Interviewer: The target is an AIDA repeat-containing protein from Escherichia coli, possibly a single domain of it: INTDIVSGLQQIMANGTAEGSIINGGSQVVNEGGLAENSVLNDGGTLDVREKGSATGIQQSSQGALVATTRATRVTGTRADGVAFSIEQGAANNILLANGGVLTVESDTSSDKTQVNMGGREIVKTKATATGRTLTGGEQIVEGVANETTINDGGI

The starting binder is a nanobody, numbered sequentially along its chain: QVQLVESGGGSVQAGGSLRLSCAASGSTSRIRNVGWFRQAPGKEREGVAALETLLGTTYYADSVKGRFTVSLDNAKNTVYLQMNSLKPEDTALYYCAASNFPYSDLLEPLFYDYWGQGTQVTVSA

Predicted starting complex, target first:
């Protein structure tokens, strides 16, 4: 179902599927066993993919807030700059975090090349590994291991 | 910026009840997680109860499940902790905390950005 989420909340429950949602200022939450396909995550919107949730074909604007965990079943999409991103089998790649976006890199899982812009946060749990991150105005909280971090323009 | 002010602490005998309040002010519309933490003398600060504001889901430490209830009153920007069946081991300085980031581990203090000053709860045998 195609939904324009301006200021409200859409929850996708187990065995539920949403197709072609447009997230402009509200939140889409993908719970365990739920699936969001081809959501458009615009500036001011939030797409929150919980543990064992799936979201594929995401089109993310530069200020769209992606909230995700490496324990999601699958998160895939394309950033505004054309770079493909993914979370699969406990490995996150190229995730863009801005404007309230959060990636939690859970224990015994990994992330690679996370881009953390202003208002974004990557959290690296104990026994998790984050490699090759770029912090451009964004923030990282590390309990595990962080390697090869590049810090630009007010990153921390 | 968010300011948090706790109240409602005090002394009670074991088996008694207390209700803590945490009034939030400032830029509160972006708060995604609120939690109650406690620190007993000589121990590390630990998560007690928490609530994520988007779905209203609550989380509790095993030691307080069934005895404590966290709730949120959006109209008053106030978070409550109802503490029933209190035990001497519940004695601690209790803190309210908040974060603007939606996050799944709500009982981990490292992930909270705003903290109150604490309110003392003392439970005598």
């Amino acid at each position: 179902i195609n939904t324009d989420i301006v200021s409200g909340l859409q929850q996708i429950m187990a065995n539920g599927t949403a197709e072609g949602s447009i997230i402009n200022g509200g939140s889409q939450v993908v719970n365990e066993g739920g699936l969001a396909e081809n959501s458009v995550l615009n500036d001011g919107g939030t797409l929150d993919v919980r543990e064992k949730g799936s979201a594929t074909g995401i089109q993310q604007s530069s200020q769209g807030a992606l909230v995700a965990t490496t324990r999601a079943t699958r998160v895939t999409g394309t950033r505004a700059d054309g770079v493909a991103f993914s979370i699969e089998q406990g490995a996150a790649n190229n995730i863009l975090l801005a404007n309230g976006g959060v990636l939690t890199v859970e224990s015994d899982t990994s992330s690679d090349k996370t881009q953390v812009n202003m208002g974004g946060r990557e959290i690296v749990k104990t026994k998790a590994t984050a490699t090759g991150r770029t912090l451009t105005g964004g923030e990282q909280i590390v309990e595990g291991v962080a390697n090869e971090t590049t810090i630009n323009d007010g990153g921390i | 910026q968010v300011q948090l002010v706790e109240s409602g602490g005090g002394s009670v005998q074991a088996g008694g009840s207390l209700r803590l309040s945490c009034a939030a002010s400032g830029s509160t519309s972006r708060i995604r997680n609120v939690g109650w933490f406690r620190q007993a003398p000589g121990k590390e600060r630990e998560g007690v109860a928490a609530l994520e504001t988007l779905l209203g889901t609550t989380y509790y430490a095993d030691s307080v499940k069934g005895r404590f209830t966290v709730s949120l009153d959006n109209a008053k920007n106030t978070v409550y902790l109802q503490m029933n069946s209190l035990k001497p081991e519940d004695t601690a300085l209790y803190y309210c905390a908040a974060s603007n980031f939606p996050y799944s581990d709500l009982l981990e203090p490292l992930f909270y950005d705003y903290w109150g000053q604490g309110t003392q709860v003392t439970v005598s045998a």

How does it sit?

Designer: It lies across the target's strands. In its CDR2, Leu54 and Leu55 cover a patch around target Leu9 and Val29, while Glu52 pairs with target Arg50. In CDR3, Phe101 rests against target Val102 and Gly119 to Arg121, and Tyr103, Leu110 and Phe111 cover the area around target Ile123 and Ile141. Binder Asp105 and Asp113 form salt bridges with target Lys125 and Arg121, respectively. However plausible, these structures and all the binding effects are computed, not measured.

Interviewer: The first round tries Pro102→Tyr + Tyr103→Trp + Glu108→His + Leu110→Tyr. How does it compare?

Designer: It scores far below the start, which remains our reference, the best design so far. Pro102 originally touches target Val67, Tyr103 meets Ile123, Leu110 meets Ile141, and Glu108 sits near the like-charged Glu143. The variant has no reliable pose. The added bulk may crowd CDR3, but no single swap can be blamed.

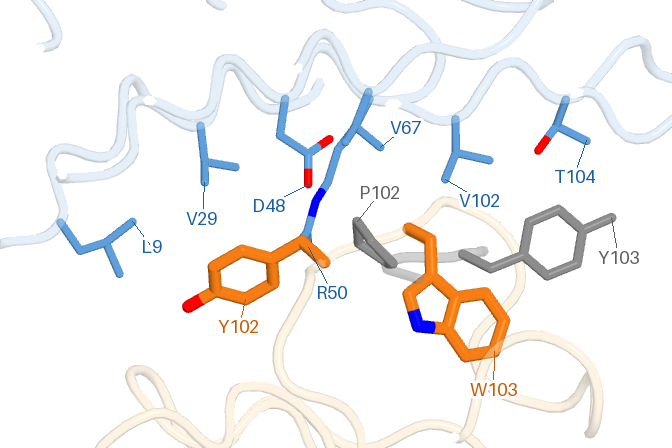
Pro102→Tyr and Tyr103→Trp near target Arg50, Val67 and Val102, with old side chains gray, new ones orange and target residues blue. Each close-up shows one of several predicted models, with close polar atoms joined by dashes; only those that persist from model to model count as bonds in the text.

Interviewer: What about Ser99→Thr + Phe101→Tyr + Tyr103→Ser + Phe111→Leu?

Designer: This set is predicted to strengthen binding and becomes the reference. Leu111 keeps target Ile123 and Ile141, gives up Lys125 and gains a backbone hydrogen bond to Arg121. Tyr101 retains most of the phenylalanine's contacts. Ser103 only grazes target Ile123, and position 99 stays marginal. Smaller side chains might let the loop settle better, though the credit belongs to the group.

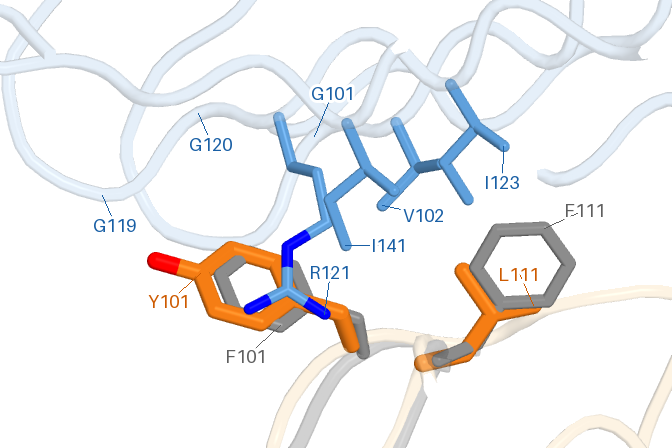
Phe101→Tyr and Phe111→Leu beside target Val102, Arg121, Ile123 and Ile141.

Interviewer: And Arg32→Asp + Leu54→Asp + Leu55→Val + Asp113→Ala?

Designer: These are predicted to destabilize the complex severely, leaving no dependable pose. Asp54 would bring charge to the patch around target Leu9, Val55 has less reach, and Ala113 cannot pair with target Arg121. In CDR1, Asp32 would put an acid near target Asp48, which the arginine brushes. Any of these could contribute.

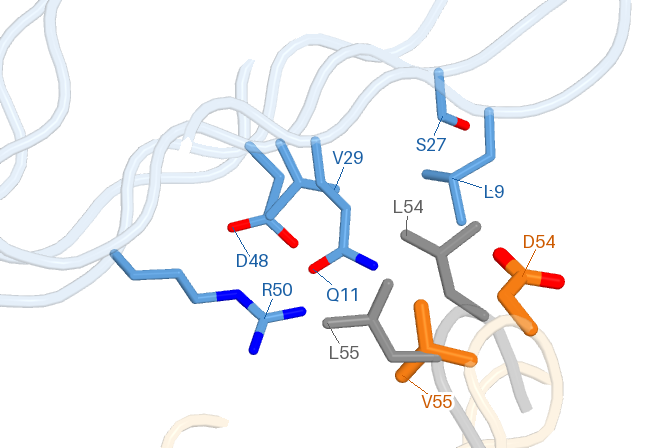
Leu54→Asp and Leu55→Val, laid onto the reference pose, near target Leu9, Gln11, Ser27 and Val29.

Interviewer: How does Leu54→Gly + Leu55→Asp + Pro102→Tyr + Asp113→Thr fare?

Designer: It scores far below the reference, and its placement is uncertain. Both leucines covering target Leu9 are gone, as is the acid that pairs with target Arg121. Stripping that nonpolar cover seems costly, but the effect of replacing Pro102, next to target Val67 and Val102, cannot be separated out.

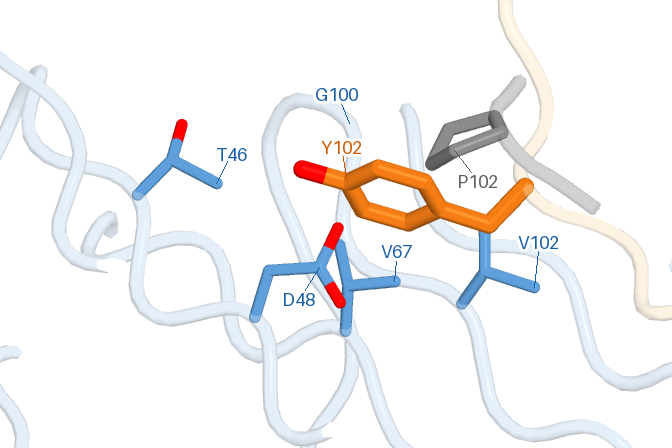
Pro102→Tyr, laid onto the reference pose, near target Asp48, Val67 and Val102.

Interviewer: What does Leu106→Ala do alone?

Designer: It is predicted to be neutral, so the reference stays. Neither side chain at this CDR3 position touches the target steadily. The pose shifts, and binder Leu54, Tyr101 and Pro102 lose contact with target Ser27, Gly120 and Val102, respectively, at no evident cost.

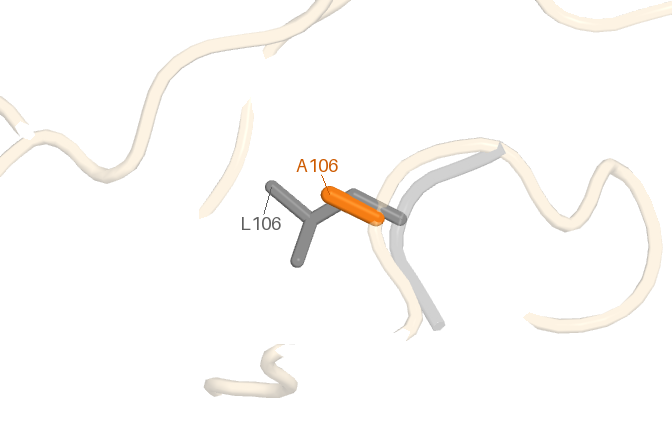
Leu106→Ala, with no target residue close enough to be drawn.

Interviewer: And Leu110→Phe?

Designer: That scores level with the reference and is not kept. The leucine here touches target Glu143, and the ring reaches Ile141 as well. Either nonpolar residue seems adequate, so an extra contact need not mean a better design.

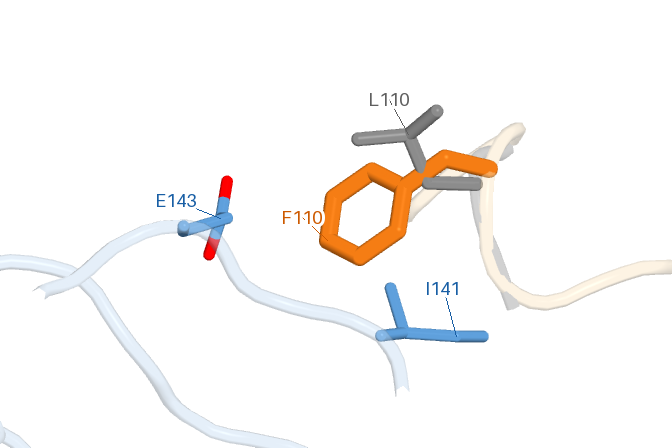
Leu110→Phe beside target Ile141 and Glu143.

Interviewer: What happens with Arg30→Thr + Leu54→Val + Tyr101→Asp + Asp105→Ser?

Designer: Binding is predicted to weaken sharply, and no convincing pose emerges. The swaps remove the arginine that hydrogen-bonds to target Asn99, shorten the side chain on Leu9 and drop the acid paired with Lys125. They also replace the ring lying over target Gly119 and Gly120. Glycines leave backbone exposed, which a flat ring covers well and a small acid poorly, so that swap is one suspect.

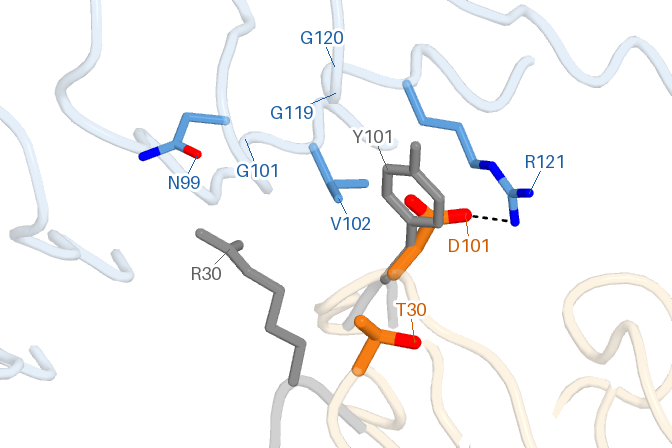
Tyr101→Asp and Arg30→Thr near target Asn99, Val102, Gly119, Gly120 and Arg121.

Interviewer: What about Ser104→Tyr?

Designer: The predicted effect is neutral, and the serine stays. It only skims target Glu106, whereas the tyrosine hydrogen-bonds to target Asp48 and lies against Arg50 and Thr69. The contacts do not explain why this brings no gain.

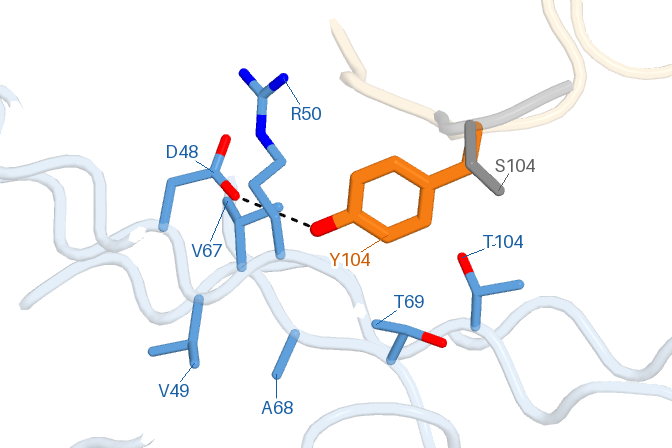
Ser104→Tyr near target Asp48, Arg50 and Thr69.

Interviewer: Then Glu52→Tyr + Leu55→Ile + Thr99→Arg + Tyr101→Arg?

Designer: The combination is predicted to be strongly deleterious, with no trustworthy pose. Tyr52 cannot form the salt bridge to target Arg50, and Ile55 changes the shape presented to Leu9 and Val29. Both new arginines would lie near target Arg121, so repulsion is a possible cause, as is losing the ring at 101.

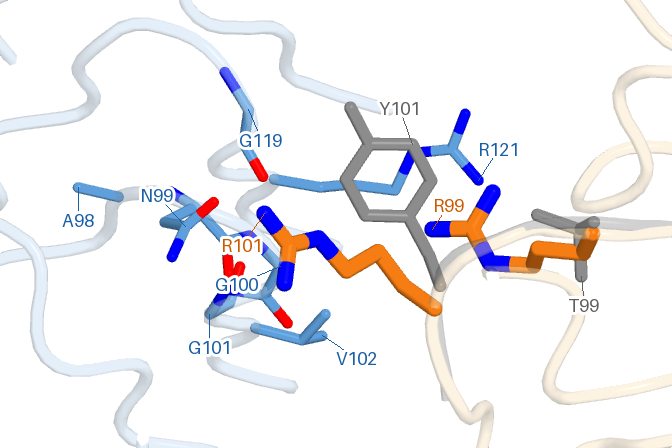
Tyr101→Arg and Thr99→Arg, laid onto the reference pose, near target Asn99, Val102, Gly119 and Arg121.

Interviewer: How about Arg30→Lys + Glu52→Asn + Pro102→Glu + Leu111→Phe?

Designer: This scores below the reference. Lys30 loses the hydrogen bond to target Asn99, and Asn52 hardly reaches Arg50. Glu102 takes over that salt bridge but sits near the like-charged target Asp48. Phe111 keeps target Ile123 while losing Ile141 and the backbone bond to Arg121. The pose also moves, loosening the CDR2 leucines and rearranging Tyr101's contacts. The losses apparently outweigh the new pairing.

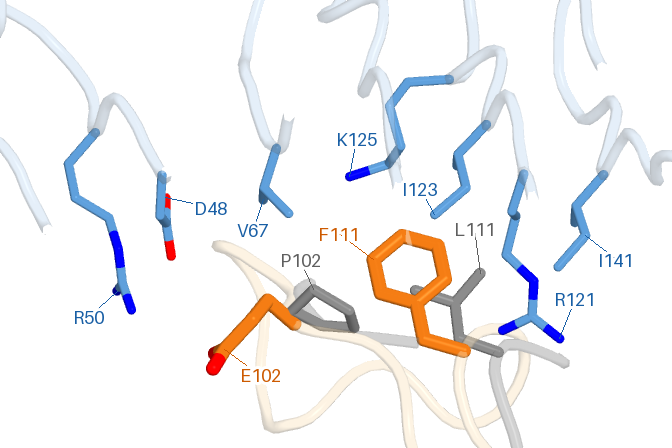
Pro102→Glu and Leu111→Phe near target Asp48, Arg50, Arg121, Ile123 and Ile141.

Interviewer: And Arg30→Lys by itself?

Designer: Predicted binding is about unchanged, so the reference stands. The hydrogen bond to target Asn99 disappears again, with no steady contact replacing it. That bond looks dispensable, which points to the other swaps for the previous round's decline.

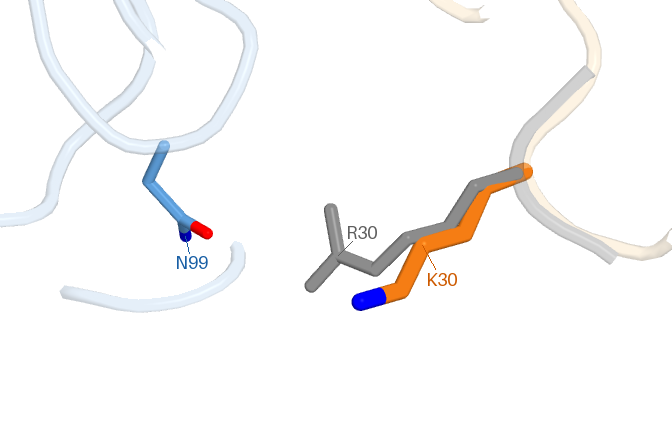
Arg30→Lys beside target Asn99.

Interviewer: What does Pro102→Tyr do on its own?

Designer: It is predicted to stabilize the complex greatly, and this is the new reference. The proline touches target Val67 and Val102. The tyrosine keeps Val67, lies against target Arg50 and hydrogen-bonds to it, while binder Arg32 now sits near that same arginine. A ring with a hydroxyl probably suits this meeting of nonpolar and charged surface. The earlier sets containing this swap likely suffered from their other changes or from the combination.

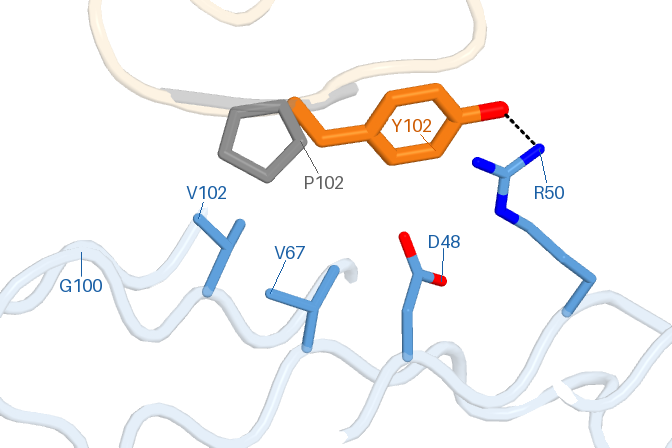
Pro102→Tyr among target Asp48, Arg50, Val67 and Val102.

Interviewer: What about Arg32→Thr?

Designer: That is predicted to weaken binding drastically, and it is dropped. In the current reference, Arg32 forms a salt bridge with target Asp48, despite the nearby positive charge of Arg50. Threonine has neither the charge nor the reach, and the variant finds no reliable pose. Since this swap stands alone, the arginine looks important, probably through that bridge.

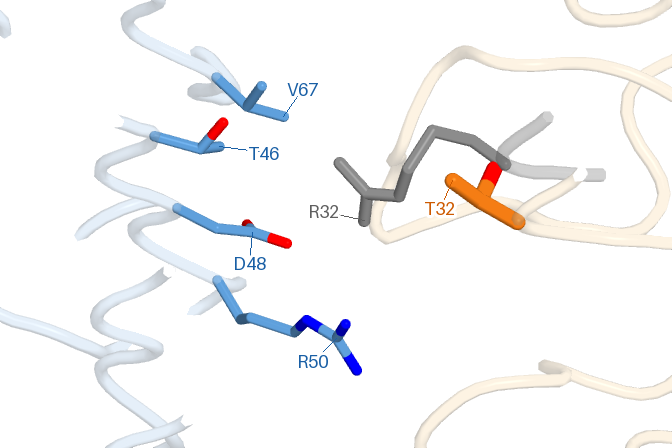
Arg32→Thr near target Thr46, Asp48 and Arg50.

Interviewer: And Asp105→Tyr?

Designer: It is predicted to be beneficial and is carried forward as the reference. The aspartate's salt bridge with target Lys125 goes, but the tyrosine rests against Lys125 and target Glu106, hydrogen-bonding to the latter. Binder Glu108 now pairs with Lys125 instead. The design thus seems to gain a ring's worth of surface while keeping the lysine's charge satisfied.

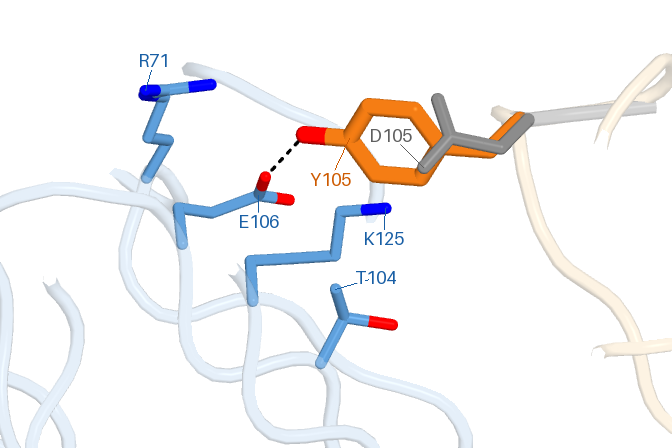
Asp105→Tyr beside target Glu106 and Lys125.

Interviewer: How does Arg30→Pro + Leu54→Tyr + Tyr101→Asp + Tyr102→Gln do?

Designer: It scores far below the reference and has no credible pose. It removes the rings over target Gly119 and against Arg50, each of which also makes a hydrogen bond. Tyr54 may crowd target Leu9, and Pro30 gives up Asn99 and could strain CDR1. Their separate costs are unknown.

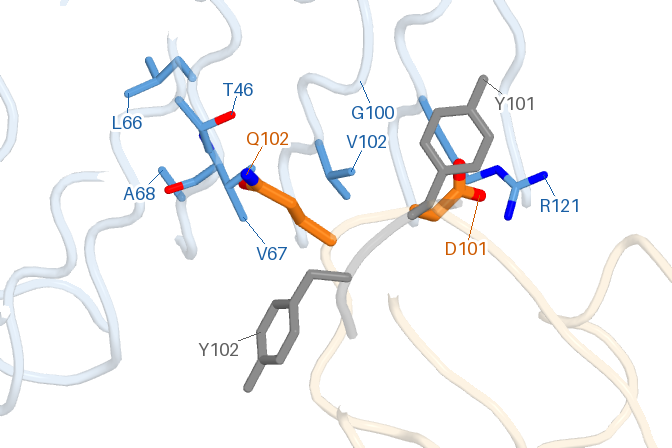
Tyr101→Asp and Tyr102→Gln, laid onto the reference pose, near target Val67, Val102 and Arg121.

Interviewer: Which design is best overall?

Designer: The one carrying Ser99→Thr + Phe101→Tyr + Pro102→Tyr + Tyr103→Ser + Asp105→Tyr + Phe111→Leu, all in CDR3. It scores far above the start, with a confidently predicted interface: QVQLVESGGGSVQAGGSLRLSCAASGSTSRIRNVGWFRQAPGKEREGVAALETLLGTTYYADSVKGRFTVSLDNAKNTVYLQMNSLKPEDTALYYCAATNYYSSYLLEPLLYDYWGQGTQVTVSA

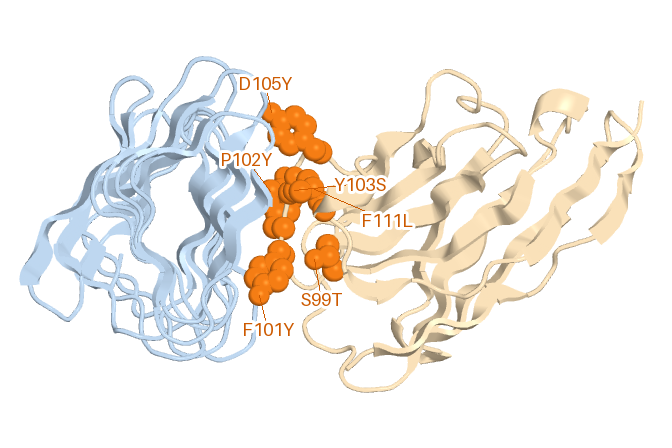
The final complex, with the target pale blue, the binder pale orange and side chains that differ from the start as orange spheres.

Interviewer: So what does this target want from a binder?

Designer: The predictions favor tyrosine at binder 102, against target Arg50 and Val67, tyrosine at 105, against target Glu106 and Lys125, and arginine at 32, paired with target Asp48. Single swaps support each.

With less direct evidence, they favor a ring at binder 101 over the target's glycines, leucines at 54 and 55 on the Leu9 patch, and leucine at 111 on target Ile123 and Ile141. Acids at binder 52, 108 and 113 complement target Arg50, Lys125 and Arg121, respectively. Binder positions 30, 104, 106 and 110 tolerate the single swaps tried, without gain.

The predictions argue against giving up Arg32, putting charge at 54, 55 or 101, or disturbing several of these anchors together, although the warning about charge rests on combined swaps only.